Engineer: The target is a DUF3168 domain-containing protein from Pseudomonadota: MTPELALRNQIGMLLRASPAVTALVGKKIRDDVPSDKEADKLPWLCMGPISVRRIETGDAPAWSISLRVLAESAGFNRDEVWQIARAAMRAIDRAEPPEELGFVDRIAVQSANDVIDPGAIKTVAIDVSCTLIDVD

The starting minibinder is: SPISAERVESIYREYLRAAKAGGDLEELEDEYNRIKKTARPDDGEGQARLKFLAAAIEYLKIRKARQ

Predicted structure:
């Protein structure tokens, strides 16, 4: 499994293990962004785009791996989606990855922002990153 | 000198655990420089140690910069 997908899977496991998160979205933690046709199944968390950027280092390659996590709800206002986003941020931020993921530093929540959309769905985008020192 | 896959894994885990425990950066850098001066390209154990020491050193540098 690539380190990018391993990070996505680790974040999914942290979310599913959080009682605060599951109290709000149940088991609706998706690996991909659901279509608009599934809106009757809101609220949920889902995994958005992954990006990778090289970090300048001396002897070993280092990579910043970023993932966007999306909280979405059909609430009348943004209260529910921000409650979901806050619970997700607390489950993810500063989490120490397990040893089997290798030389990966603590996961960091970098930002969370409202995403303004003309539709009824309320979305908060949470940007999350970690640093990987690549040995292969 | 050839090295077994099991020995490579053992060396990897040694340095990974040292780095995760907040190992001494200066001590690891000293070990790296000692091995680099003496390890031949065909020294499997020396080359494995250099590779994993380089990773451990970079990990600790990045972790310190984020404090």

Analyst: Every structure and effect on binding described here comes from computation, not measurement.

Engineer: The first design has p.Leu16Ile, p.Ile62Glu and p.Arg63Lys. Leu16, in binder helix 1, rests against target Glu99, Gly102 and Phe103. In helix 3, Ile62 meets target Thr131, and Arg63 grazes target Glu96 and Asp105. What is the expected affinity change?

Analyst: A large decrease. No reliable bound pose emerges. Reshaping one nonpolar contact and charging another could both hurt, but the swaps can't be separated.

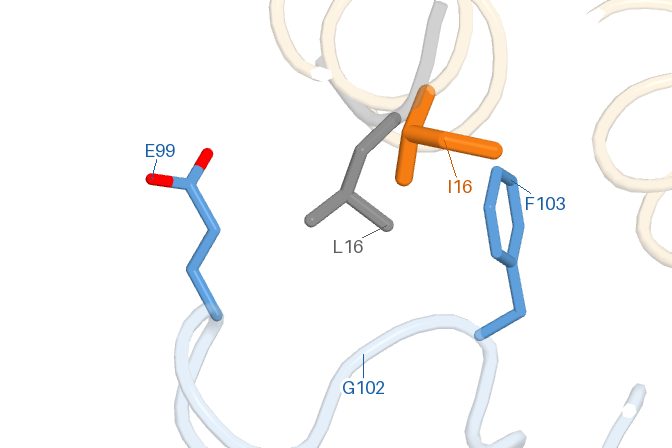
Binder p.Leu16Ile, overlaid on the starting pose, with the old side chain gray, the new one orange, and target Glu99, Gly102 and Phe103 blue. These views use one predicted model apiece and draw its polar contacts as dashes; the text goes by what most predictions agree on, which may be fewer bonds.

Engineer: How do p.Lys20Glu, p.Lys51Arg and p.Glu58Met change predicted affinity? Binder Lys20 forms a salt bridge with target Glu96 and hydrogen-bonds to the target's Val104 backbone. Lys51 pairs with target Asp136, and Glu58 lies against target Thr57, Ala60 and Ile133.

Analyst: They probably lower it sharply. The binder can't be placed with confidence. Reversing a charge beside target Glu96 is one plausible cause.

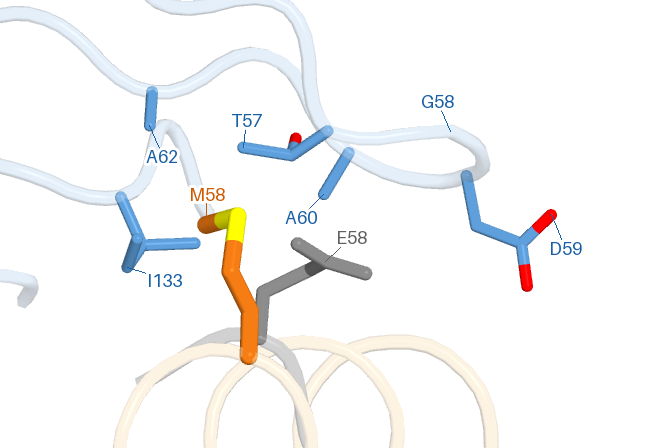
Binder p.Glu58Met with target Thr57, Ala60 and Ile133.

Engineer: Take p.Glu58Gln, p.Ile62Val and p.Lys64Arg, all in helix 3. Glu58 sits by target Thr57, Ile62 meets target Thr131, and Lys64 has no lasting contact. Which direction does predicted affinity move?

Analyst: Upward, so this design becomes the incumbent, carrying all three swaps forward. Gln58 keeps the old packing, reaches target Gly58 and hydrogen-bonds to target Thr57. Val62 touches target Thr57 and Thr131, and binder Tyr12 gains target Val135. A neutral amide may suit this acidic loop better than a carboxylate, though no swap is isolated.

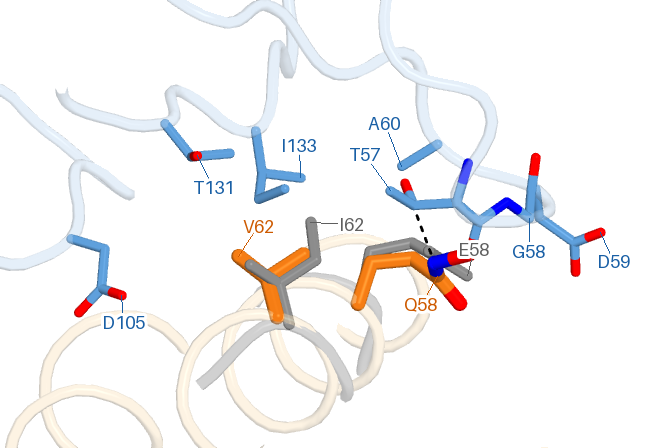
Binder p.Glu58Gln and p.Ile62Val with target Thr57, Gly58, Thr131 and Ile133.

Engineer: Is modelled binding lower or higher after p.Pro2Ser, p.Gln58Asp and p.Val62Ile? Pro2 is in a loop with no stable contact, while Gln58 and Val62 share target Thr57.

Analyst: Much lower. Ser2 stays free, and Ile62 keeps valine's partners. Asp58 bonds to the target's Ala60 backbone and touches its Ile133, but loses its Thr57 and Gly58. A shorter, negative side chain probably fits poorly near target Asp59.

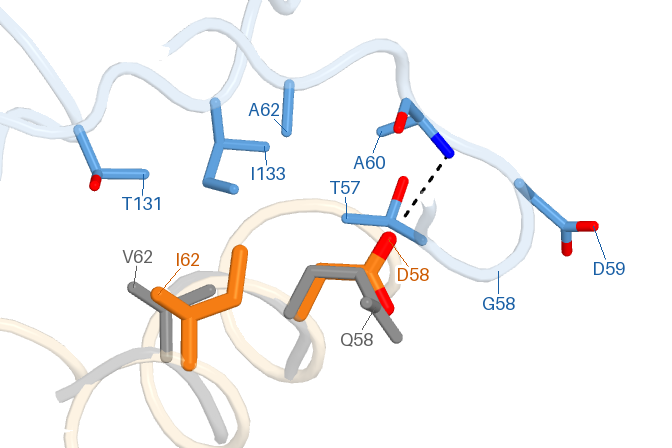
Binder p.Gln58Asp and p.Val62Ile with target Thr57, Asp59, Ala60 and Thr131.

Engineer: Binder Ala19 touches target Phe103, Tyr59 covers target Phe103 and Asp105, and Val62 spans target Thr57 and Thr131. What affinity change is expected for p.Ala19Val, p.Tyr59Phe and p.Val62Leu?

Analyst: A large decrease. Val19 keeps its partner, Phe59 adds target Val104 and Ile133, and Leu62 trades target Thr131 for Ile133. Binder Arg63 gains a salt bridge to target Asp105, but Arg17 loses its bridge to target Glu99, and Arg66 its bond to the target's Arg106 backbone. Extra bulk at 19 or 62 may shift how the helices sit.

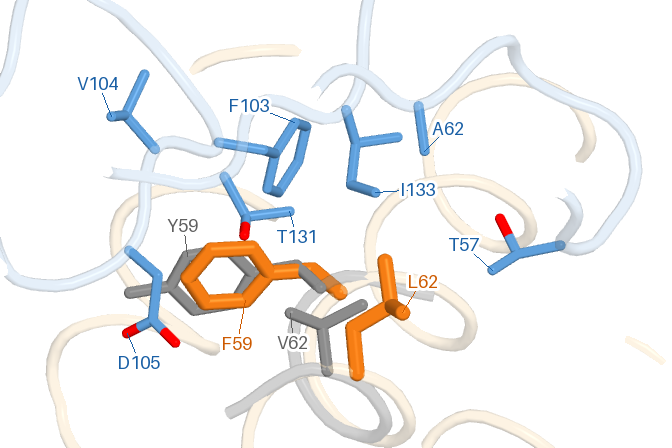
Binder p.Tyr59Phe and p.Val62Leu with target Thr57, Phe103, Thr131 and Ile133.

Engineer: In the incumbent, Arg63 pairs with target Glu96 and leans on target Asp105, close to the positive target Arg106. How does p.Arg63Ile alone change predicted affinity?

Analyst: It probably lowers it greatly. Ile63 retains only target Asp105. Neighbouring contacts rearrange, with binder Val62 leaving target Thr57 and reaching Ile133. The arginine's attraction to the acids apparently outweighs the nearby like charge.

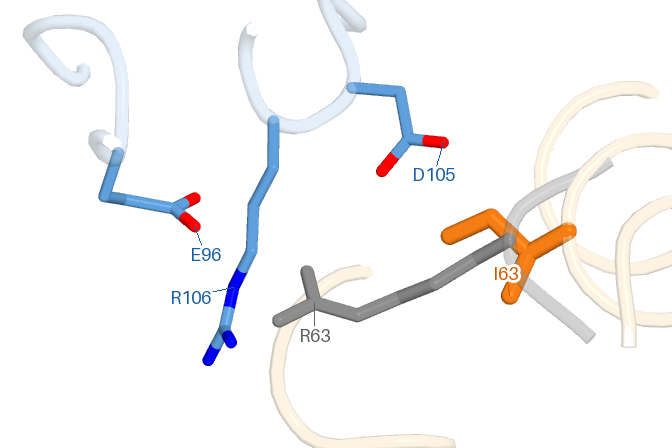
Binder p.Arg63Ile with target Glu96, Asp105 and Arg106.

Engineer: Ala54, in helix 3, only brushes target Asp59. Which way does computed affinity move with p.Ala54Lys?

Analyst: Downward. Lys54 lies against target Asp59 without forming a salt bridge. Binder Tyr59 gains target Ile133, while Tyr12 loses target Val135. These contacts don't clearly explain the drop, but an opposite charge nearby is no guarantee of a gain.

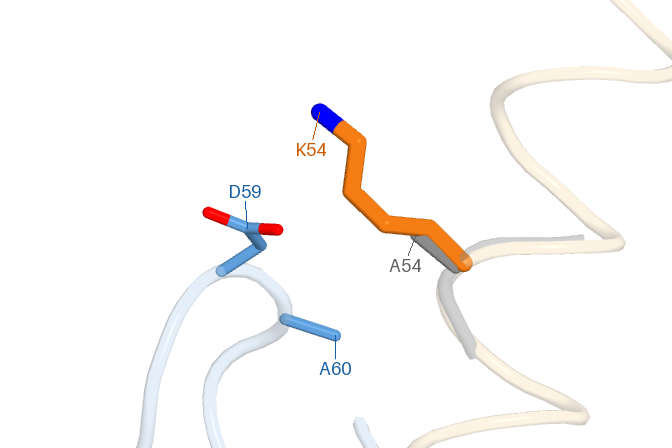
Binder p.Ala54Lys with target Asp59 and Ala60.

Engineer: Is predicted binding lower or higher after p.Arg17Glu, p.Ala55Tyr and p.Tyr59Trp? Arg17 bridges to target Glu99, and Ala55 and Tyr59 both sit against target Phe103.

Analyst: Far lower. There is no trustworthy pose to inspect. Glu17 could repel target Glu99, and two enlarged side chains could crowd target Phe103.

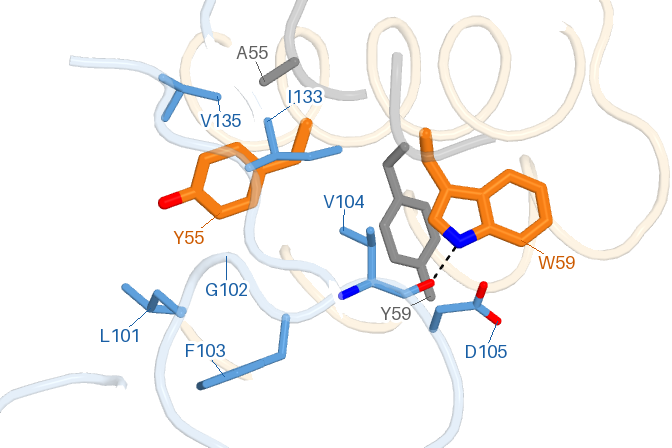
Binder p.Ala55Tyr and p.Tyr59Trp with target Phe103, Asp105 and Val135.

Engineer: Binder Lys20 bonds to the target's Val104 backbone and Gln58 to target Thr57. Arg66 holds target Asp105 and the Arg106 backbone. What is the expected affinity change for p.Lys20Leu, p.Gln58Met and p.Arg66Tyr?

Analyst: A steep decrease. The binder's placement becomes uncertain. Removing several polar anchors together may be the cause, with each one's share unknown.

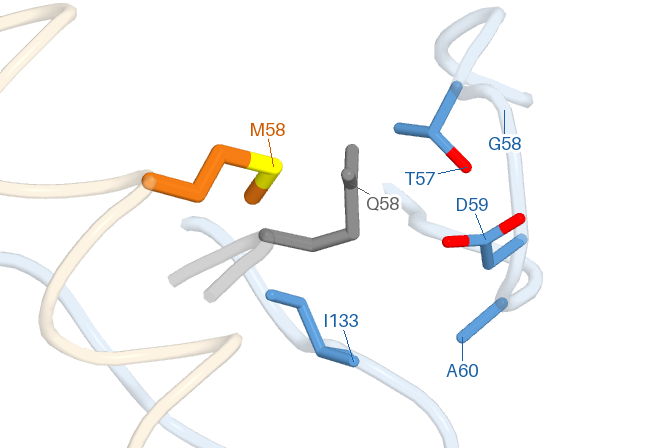
Binder p.Gln58Met with target Thr57, Gly58, Ala60 and Ile133.

Engineer: How does p.Arg66Asn alone change modelled affinity? It replaces the arginine that bridges to target Asp105 and bonds to the target's Arg106 backbone.

Analyst: It probably leaves it about unchanged, and the incumbent stays. Asn66 hydrogen-bonds to target Asp105, while binder Gln58 loses target Gly58 and Val62 loses target Thr57. This salt bridge seems dispensable, at least when a polar contact replaces it.

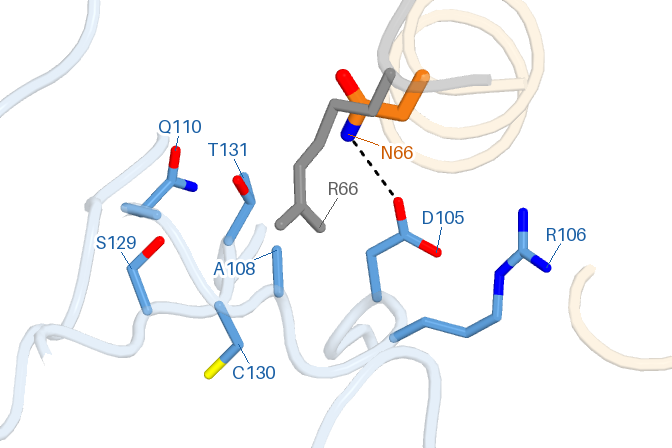
Binder p.Arg66Asn with target Asp105, Arg106 and Thr131.

Engineer: Binder Phe52 rests on target Val135, and Arg63 and Arg66 both contact target Asp105. Which direction does predicted affinity take with p.Phe52Trp, p.Arg63Gly and p.Arg66Leu?

Analyst: Sharply downward. No dependable complex appears. Losing Arg63 is already costly in the isoleucine design, and glycine may also loosen helix 3, though the other swaps could contribute.

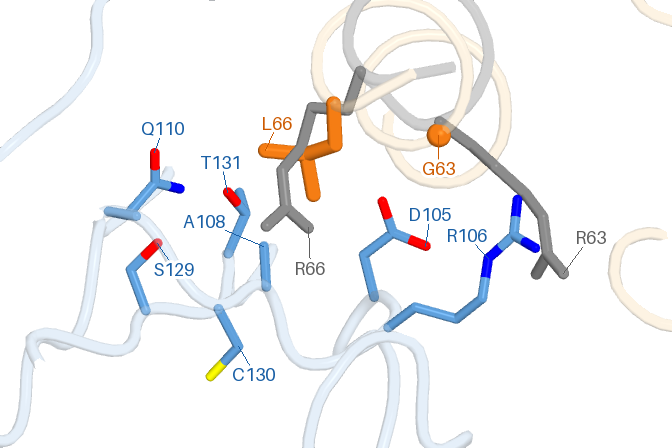
Binder p.Arg66Leu and p.Arg63Gly, overlaid on the incumbent's pose, with target Asp105, Arg106 and Thr131.

Engineer: Is computed binding lower or higher after p.Tyr12Leu, p.Lys20Ile and p.Ala54His? Tyr12 touches target Phe103 and Val135, Lys20 bonds to the target's Val104 backbone, and Ala54 skims target Asp59.

Analyst: Much lower. The pose is too uncertain to give contacts. Isoleucine's side chain can't supply lysine's hydrogen bond, which is one possible reason among three swaps.

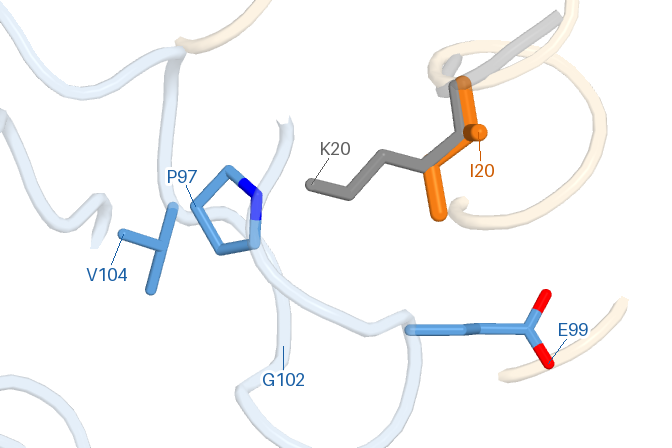
Binder p.Lys20Ile, overlaid on the incumbent's pose, with target Pro97, Glu99 and Val104.

Engineer: Val8, in helix 1, has no regular partner. Ala54 skims target Asp59, and Arg66 holds target Asp105 and Arg106. What affinity change is expected for p.Val8Arg, p.Ala54Ser and p.Arg66Asn?

Analyst: An increase, and all three swaps join the incumbent. Arg8 just reaches target Asp136, Ser54 grazes target Asp59, and Asn66 hydrogen-bonds to target Asp105. Since p.Arg66Asn alone is neutral, the gain presumably involves one or both of the others. Arg8 might add attraction to the acidic surface, but such faint contacts don't settle it.

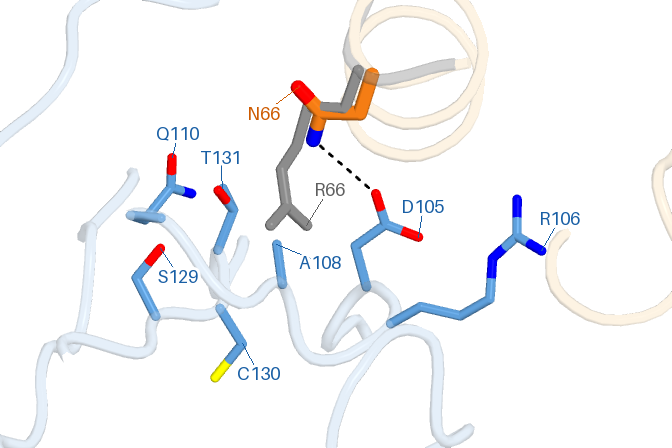
Binder p.Arg66Asn beside target Asp105, Arg106 and Thr131.

Engineer: Binder Tyr59 now lies against target Phe103, Val104 and Asp105. How does p.Tyr59Phe alone change predicted affinity?

Analyst: It probably raises it, giving a new incumbent. Phe59 keeps those partners and adds target Ile133. Binder Lys20 gains packing with target Glu96 and a bond to the Pro97 backbone, and Ala55 reaches target Val135, although Asn66 loses its hydrogen bond. Dropping the hydroxyl may let the ring settle into a largely nonpolar patch. The earlier loss with this swap therefore likely reflects its companions, Val19 and Leu62, or the different background.

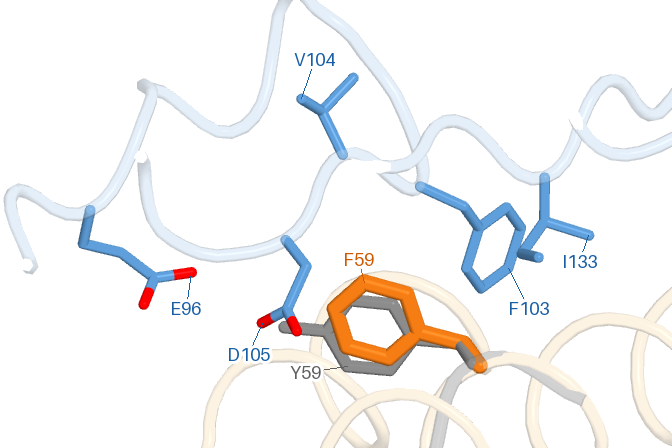
Binder p.Tyr59Phe with target Phe103, Val104, Asp105 and Ile133.

Engineer: Which way does modelled affinity move with p.Tyr12Arg, p.Leu16Phe and p.Ser54Glu? Tyr12 touches target Phe103, Leu16 covers target Glu99, Gly102 and Phe103, and Ser54 brushes target Asp59.

Analyst: Far downward. Arg12 leaves target Phe103 for the Glu99 backbone, Phe16 adds target Val104, and Glu54 puts a negative charge against target Asp59. Binder Arg13 gains a bridge to target Glu100 and Phe52 reaches target Phe103, but Ala19 loses that ring, and Lys20 loses its newly gained contacts. Repulsion and crowding are both plausible.

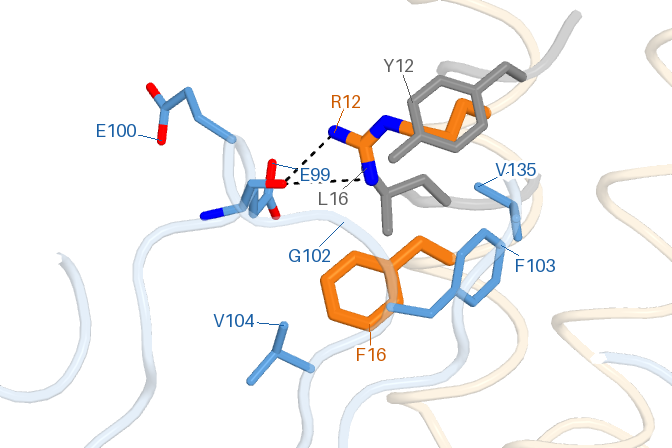
Binder p.Leu16Phe and p.Tyr12Arg with target Glu99, Gly102, Phe103 and Val104.

Engineer: Binder Phe52 meets target Val135. Gln58 now bonds to target Thr57 and the Asp59 and Ala60 backbone, and Arg63 bridges to target Glu96 and Asp105. Is predicted binding lower or higher after p.Phe52Trp, p.Gln58Leu and p.Arg63Thr?

Analyst: Far lower. Trp52 adds target Phe103, but Leu58 packs without hydrogen bonds, Thr63 touches target Asp105 without either salt bridge, and binder Arg17 loses target Glu99. The added nonpolar contact apparently can't repay the lost polar ones.

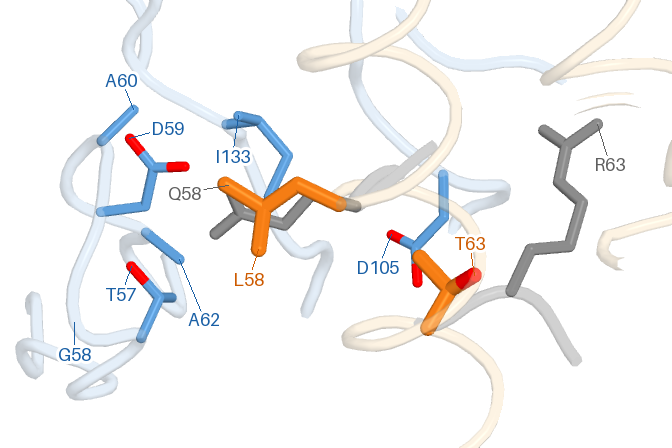
Binder p.Gln58Leu and p.Arg63Thr with target Thr57, Ala60, Asp105 and Ile133.

Engineer: Which design is best overall?

Analyst: The incumbent with p.Val8Arg, p.Ala54Ser, p.Glu58Gln, p.Tyr59Phe, p.Ile62Val, p.Lys64Arg and p.Arg66Asn. It is predicted to bind far better than the start, with a confidently modelled interface.

Its sequence is: SPISAERRESIYREYLRAAKAGGDLEELEDEYNRIKKTARPDDGEGQARLKFLSAAIQFLKVRRANQ

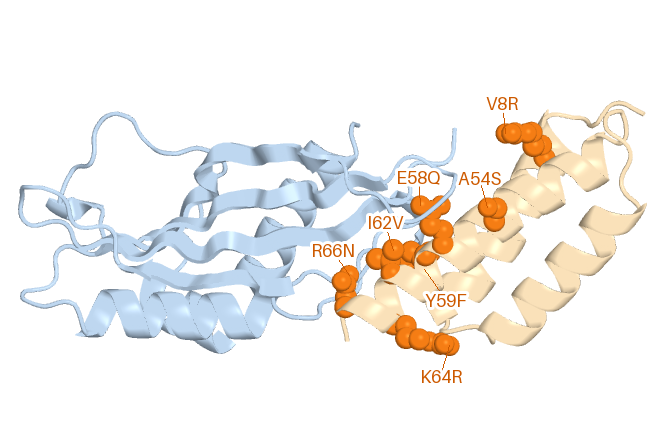
The whole final complex, with the target pale blue, the binder pale orange, and side chains that differ from the start as orange spheres.

Engineer: What does this target want from a binder?

Analyst: The predictions favor a snug nonpolar centre with a polar rim. Binder Tyr12, Leu16, Ala19, Ala55, Ala56 and Phe59 surround target Phe103, while Phe52 covers target Val135 and a compact Val62 meets target Thr57 and Thr131. Phenylalanine over tyrosine at 59 is the one gain traced to a single swap.

At the rim, they favor glutamine at 58, hydrogen-bonding to the target loop from Thr57 to Ala60, and positive side chains facing the target's acids: Arg17 to Glu99, Lys20 to Glu96, Lys51 to Asp136, and Arg63 to Glu96 and Asp105. Arg63 has the most direct support, whereas position 66 accepts asparagine.

They disfavor isoleucine at 63 and lysine at 54, where small residues fare best. On the weaker evidence of combined swaps, they also disfavor extra bulk around target Phe103, acids facing target acids, and nonpolar replacements for the binder's Lys20 or Gln58.